# Nanobody substitutions against fatty acid-binding protein 5

The target is fatty acid-binding protein 5: MAIDAFLGKWCLISSEGFDEYMKELGVGMAMRKMGSMAKPDVYIIKDGDTITVKTESTFKTSQFSFKLGEKFEENTLDGRKTQTLVSLKDDGSLIQEQEWDGKKTIITRKLVDGQLVVECDMNGIKCVRVYQKA

The starting nanobody, numbered sequentially rather than by an antibody scheme, is: QVQLVESGGGMVQPGGSLRLSCAASGFTFYIIGMIWVRRAPGKGPEWVSTIISNGSDTNYADSVKGRFTISRDNAKNTLYLQMNSLKPEDTALYYCAAKKADEKKDHWGQGTQVTVSS

All structures and effects on binding come from computer modelling, not from measurement.

## CDR1 and CDR2

What happens with tyrosine in place of Gly33, in the binder's CDR1, when the starting design has no reliable placement on the target? The predicted effect is negative. The mutant cannot be placed either, so no contact explains the result. The starting design remains the reference, the best design so far, on which the next substitution is made.

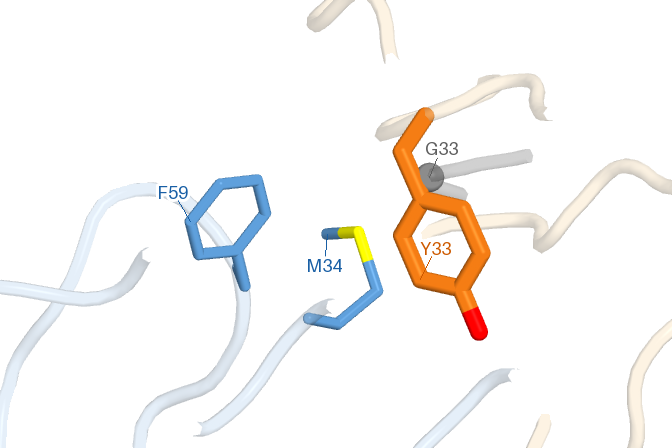
Tyrosine (orange) in place of the binder's Gly33 (gray), with target residues Met34 and Phe59 (blue). Here and below, any dashes link polar atoms that lie close in one sampled model; the text goes by what most predictions agree on, which may be fewer bonds.

How does phenylalanine fare in place of Thr50, a CDR2 residue whose partners are likewise undefined? This mutant ranks lower than the reference. An aromatic ring offers more nonpolar surface than threonine, but the complex stays too uncertain to show what the ring meets.

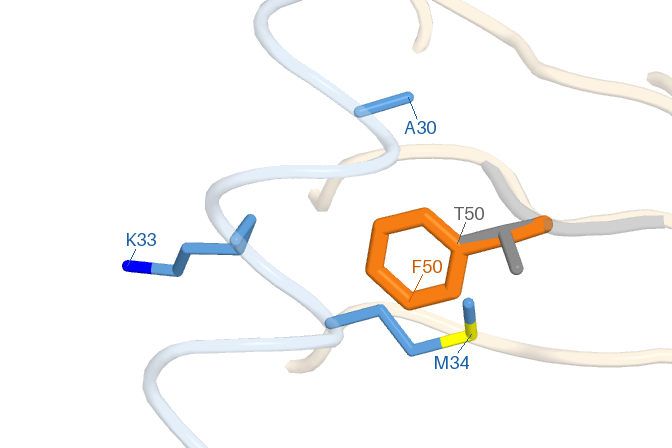
Phenylalanine in place of Thr50, with the earlier binder laid onto the new pose and target Ala30, Lys33 and Met34 shown.

And threonine in place of Ile35, back in CDR1, again without known contacts to go on? The substitution is predicted to impair binding. Losing hydrophobic surface may be the cause, though neither design has a trustworthy pose to support that idea.

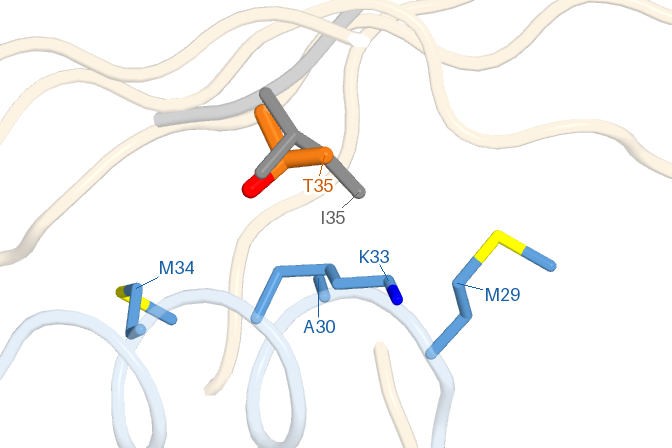
Threonine in place of Ile35, with target Met29, Ala30, Lys33 and Met34.

## CDR3 and CDR1

What about tyrosine in place of Asp102, an acidic CDR3 residue with no established partner? The modelled interface improves, and this mutant becomes the reference. The binder now has a credible pose, in which Tyr102 rests against target Thr76 and Leu77 and forms a backbone-to-backbone hydrogen bond with Leu77. A broad ring probably suits these side chains better than a carboxylate, which is costly to pull out of water.

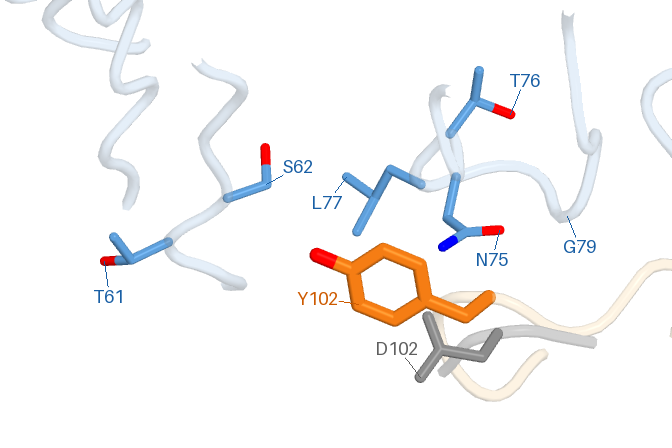
Tyrosine in place of Asp102, with target Thr61, Ser62, Asn75, Thr76, Leu77 and Gly79.

In this pose, the binder's Ile35 lies against Met29 and Ala30 on a target helix. What does valine in place of Ile35 do? The mutant is expected to be a much weaker binder, and its position on the target becomes uncertain. Valine is just one carbon smaller, so hydrophobic character alone seems insufficient. Together with the threonine result, this suggests that isoleucine's reach matters.

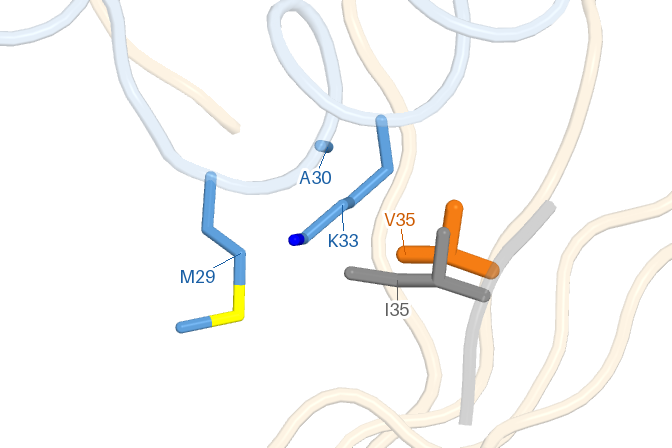
Valine in place of Ile35, with target Met29, Ala30 and Lys33.

Glu103 in CDR3 only grazes target Asp78 and Gly79. What follows from tryptophan in place of Glu103? The predicted effect is strongly negative, and no dependable pose remains. Such light contacts do not explain so large a loss; perhaps the bulky ring disturbs the loop beside the binder's Tyr102.

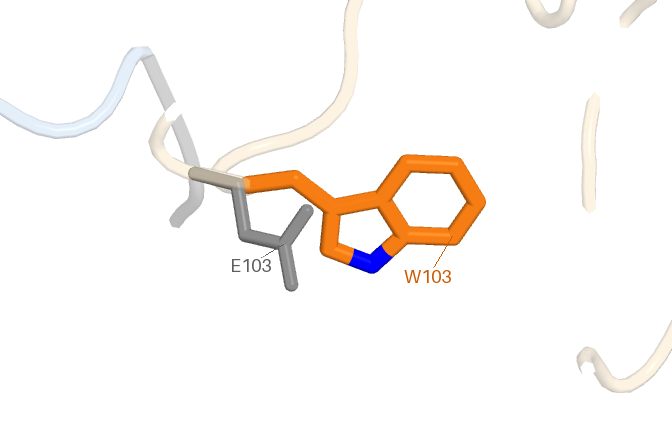
Tryptophan in place of Glu103, laid onto the reference pose, with no target residue near enough to draw.

How does the complex respond to aspartate in place of Gly33, where CDR1 just brushes target Met34? The modelled interface deteriorates sharply, and the binder can no longer be placed with confidence. A charge beside methionine is probably unfavorable. Since uncharged tyrosine also ranks lower here, the broader requirement may be glycine's small size or backbone freedom.

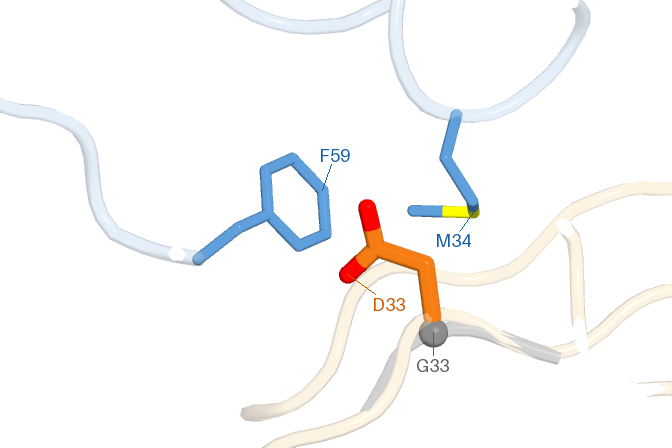
Aspartate in place of Gly33, laid onto the reference pose, with target Met34 and Phe59.

Ala101 in CDR3 leans on Lys60, in a target strand. What comes of proline in place of Ala101? The mutant ranks higher and takes over as the reference. Pro101 meets the same lysine, so the gain does not come from a new partner. Proline's ring restricts the backbone, and it plausibly holds the loop in a shape that fits the target.

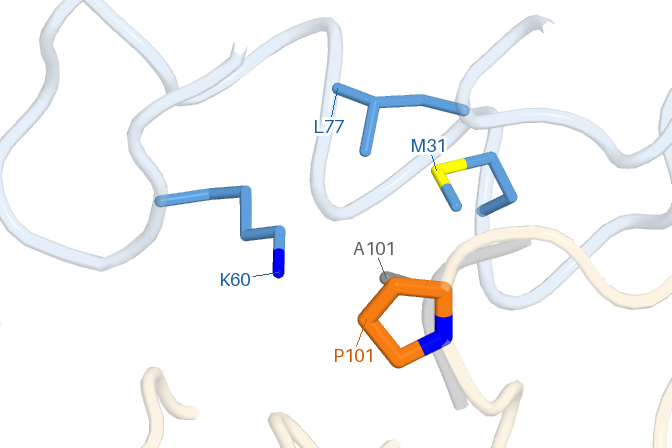
Proline in place of Ala101, with target Met31, Lys60 and Leu77.

Further along CDR3, Asp106 sits against target Gly28 and Ala30 and hydrogen-bonds to the backbone of Met29 and Ala30. What is the effect of tryptophan in place of Asp106? It is predicted to impair binding severely, leaving no well-defined complex. The first turn of a helix exposes backbone NH groups, which a small, negatively charged acceptor is well suited to cap. Tryptophan's side chain cannot do that job and probably crowds the site as well.

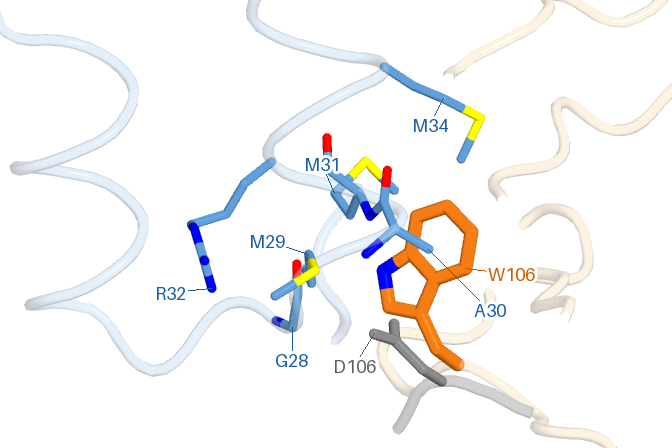
Tryptophan in place of Asp106, laid onto the reference pose, with target Gly28, Met29, Ala30, Met31, Arg32 and Met34.

What should we expect from alanine in place of Lys99, a CDR3 residue in contact with target Met31? The modelled interface improves greatly, and the substitution is carried forward in a new reference. Ala99 touches target Ala30 as well as Met31. Elsewhere, the binder's Ile52 gains contact with target Met37 while its Asn59 draws away from that residue. Pro101 reaches target Phe59, and Asp106 adds a hydrogen bond to the backbone of target Met31. Removing a long, charged side chain from this nonpolar patch apparently lets the binder settle more snugly against the helix.

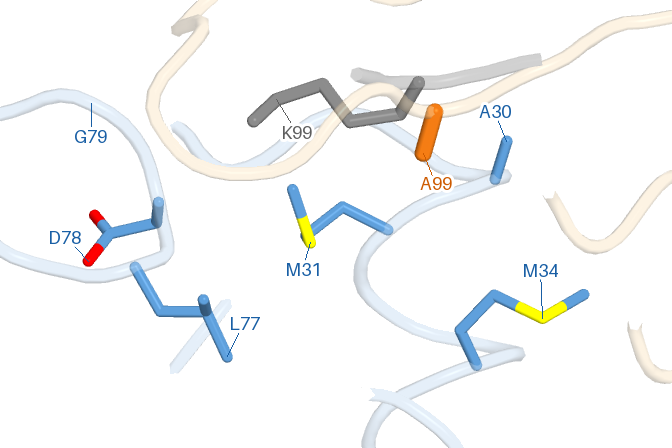
Alanine in place of Lys99, with target Ala30, Met31, Met34, Leu77, Asp78 and Gly79.

Next door in the binder, Lys100 makes only glancing contact with target Met31. What does methionine in place of Lys100 bring? The predicted effect is neutral, and the reference keeps its lysine. Methionine skims Met31 just as lightly, so this side chain probably lies too far out for its hydrophobicity to count.

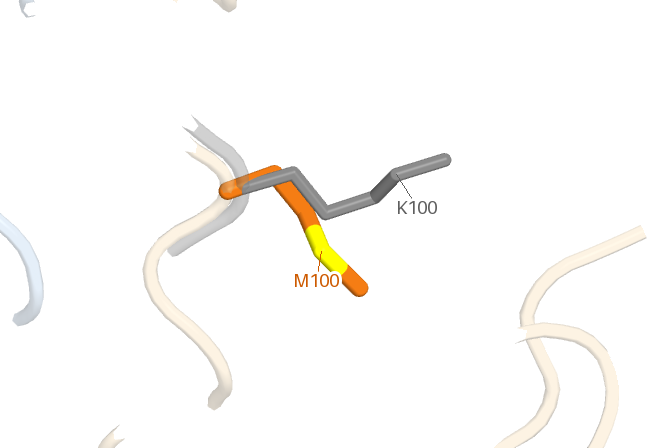
Methionine in place of Lys100, with no target residue close enough to show.

## The loops around the target's helix and strands

Asn59 in CDR2 is now only just within reach of target Met37. How does isoleucine in place of Asn59 compare? It ranks about level with the reference and is not kept. Ile59 does make firmer contact with Met37, and the binder's Tyr102 picks up target Asn75. Extra contacts in a model need not add up to stronger predicted binding.

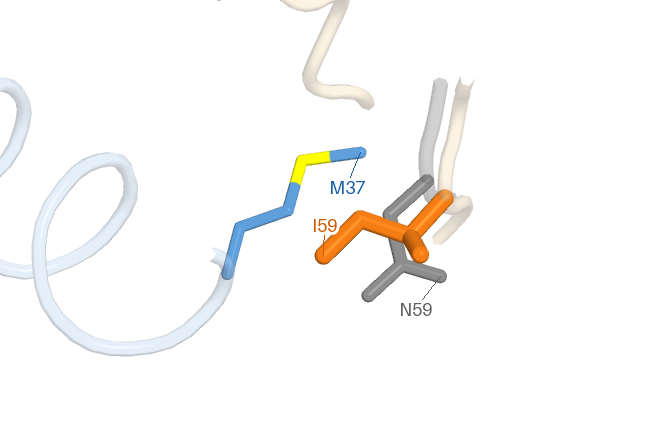
Isoleucine in place of Asn59, with target Met37.

What of isoleucine in place of Ala99, where CDR3 nestles against target Ala30 and Met31? This mutant ranks far lower. Ile99 keeps target Met31 and reaches Met34, but gives up Ala30. The binder's Ile35, Ile52 and Pro101 also part from target Met29, Met37 and Phe59, respectively. With both lysine and isoleucine well behind alanine, size looks like the common problem: a large side chain here seems to prop the surfaces apart.

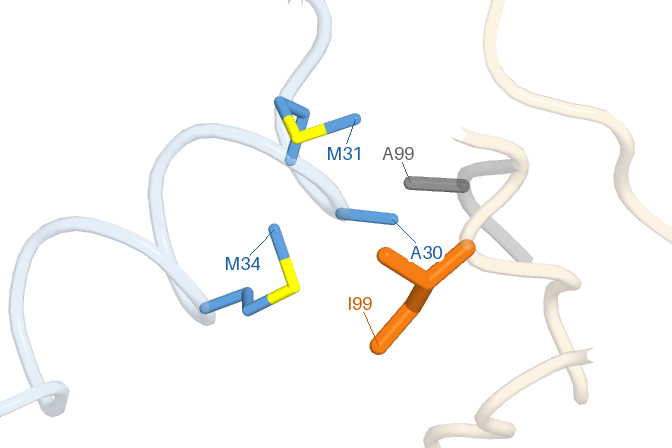
Isoleucine in place of Ala99, with target Ala30, Met31 and Met34.

The binder's Tyr102 covers target Thr76 and Leu77 and shares a backbone hydrogen bond with the latter. What changes with glutamine in place of Tyr102? The mutant is expected to be a weaker binder. Gln102 retains both interactions with Leu77 but loses Thr76. Pro101 slips off target Phe59, and Asp106 loses its bond to target Met31. New contacts from Ala99 to target Met34 and from Asp106 to target Met29 evidently do not compensate. The flat ring may help seat the whole loop.

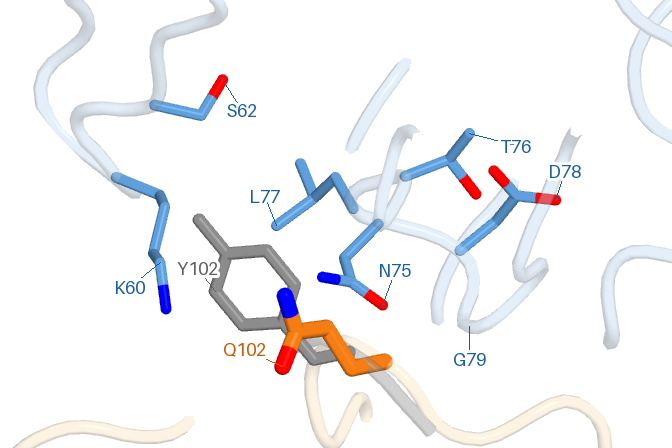
Glutamine in place of Tyr102, with target Lys60, Ser62 and Asn75 through Gly79.

Where does lysine in place of Ile35 leave the design, given that this CDR1 residue presses on target Met29 and Ala30? The predicted effect is heavily negative, and the binder's placement becomes unreliable. Lysine has length, but it would probably bury a charge in a nonpolar patch. Alongside threonine and valine, it suggests that this position needs both the shape and the hydrophobicity of isoleucine.

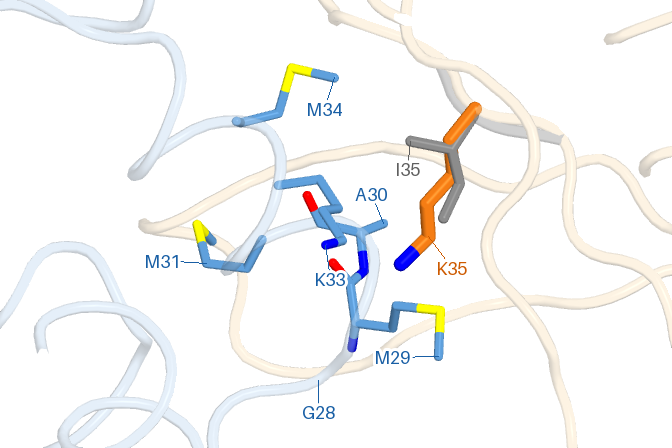
Lysine in place of Ile35, laid onto the reference pose, with target Gly28 through Met31, Lys33 and Met34.

Ile32, also in CDR1, has no consistent contact with the target. What results from threonine in place of Ile32? The mutant ranks lower. Thr32 finds no lasting partner either, and although the binder's Tyr102 gains target Asn75, the contacts do not account for the decline. An effect on the shape of CDR1 is one possibility.

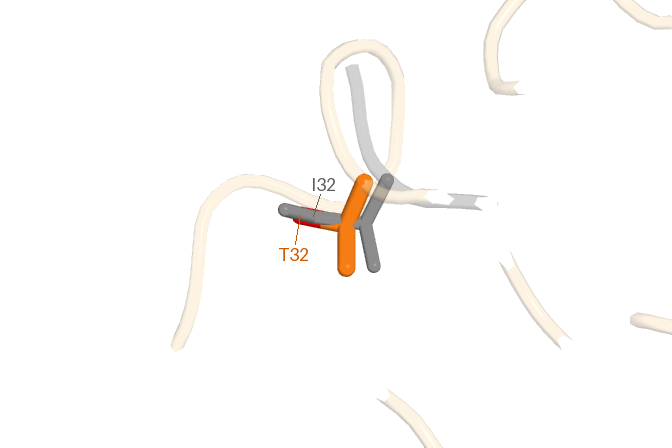
Threonine in place of Ile32, with no target residue near enough to appear.

How does isoleucine do in place of Thr50, where CDR2 meets Met34 and Met37 of the target helix? The modelled interface deteriorates. Ile50 holds both methionines and adds target Lys33, but the binder's Ile35 loses target Met29 and its Pro101 loses target Phe59. Added bulk may shift the binder at the expense of other contacts, a reading that also fits the result for phenylalanine here.

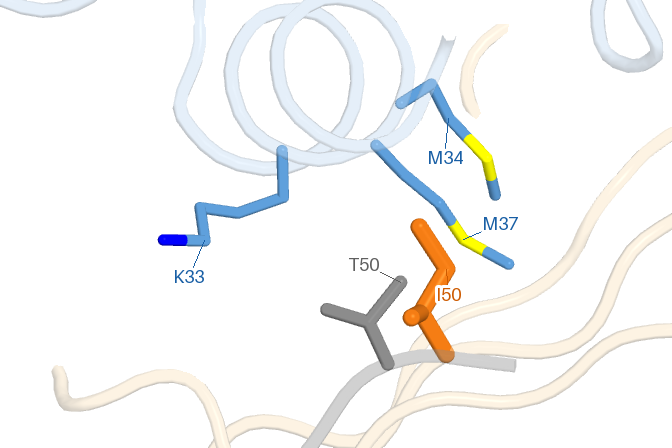
Isoleucine in place of Thr50, with target Lys33, Met34 and Met37.

And glycine in place of Tyr102, the CDR3 residue that lies on target Thr76 and Leu77 and bonds to the Leu77 backbone? This substitution is predicted to impair binding. The hydrogen bond survives, since it needs no side chain, but the packing against both target residues disappears. Aspartate, glutamine and glycine all trail tyrosine, which points to a contribution from the aromatic side chain itself.

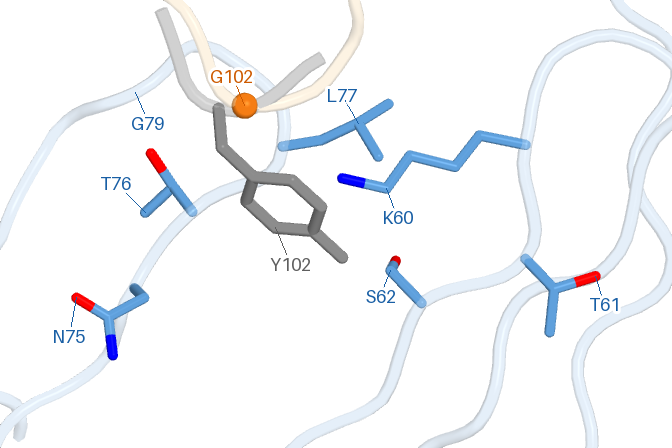
Glycine in place of Tyr102, with target Lys60, Thr61, Ser62, Asn75, Thr76, Leu77 and Gly79.

## The whole interface

The best design of the series carries alanine in place of Lys99, proline in place of Ala101 and tyrosine in place of Asp102. It has a confidently modelled interface and is expected to be a much stronger binder than the starting design.

Its sequence is: QVQLVESGGGMVQPGGSLRLSCAASGFTFYIIGMIWVRRAPGKGPEWVSTIISNGSDTNYADSVKGRFTISRDNAKNTLYLQMNSLKPEDTALYYCAAAKPYEKKDHWGQGTQVTVSS

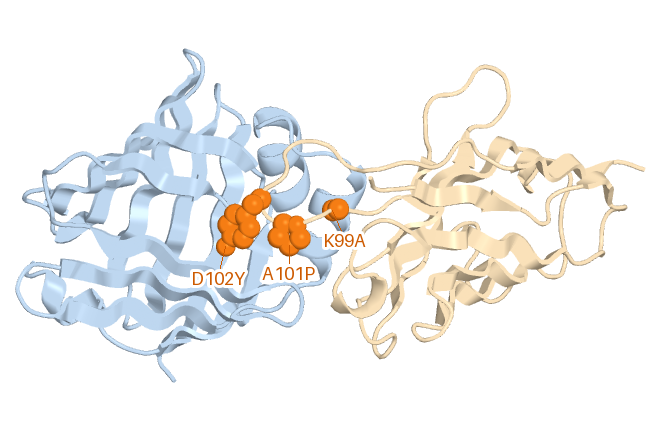
The final complex, with the target in pale blue, the binder in pale orange and the side chains that differ from the start as orange spheres.

So what does this target want from a binder? The predictions favor a closely fitted, largely nonpolar surface along its methionine-rich helix. The binder's Ile35 meets target Met29 and Ala30, while framework residues Val37 and Pro45 also touch Met29 and framework Trp47 lies on target Lys33. In CDR2, Thr50, Ile52 and Asp57 gather around target Met37, with Thr50 also touching Met34. Small side chains are preferred at several binder positions facing this helix: glycine at 33, threonine at 50 and especially alanine at 99.

In the rest of CDR3, the predictions favor aspartate at 106 to cap the helix, proline at 101 against target Phe59 and Lys60, and tyrosine at 102 over target Thr76 and Leu77. The binder's Lys104 contacts target Gly79 and forms a salt bridge with target Asp101, though no mutant tests its contribution.

The models argue against extra bulk at binder positions 33, 50, 99 and 106, against a shorter or charged side chain at 35, and against losing the ring at 102. They also counsel care with the binder's Ile32 and Glu103, where a substitution can weaken predicted binding even though the original residue has little or no contact with the target.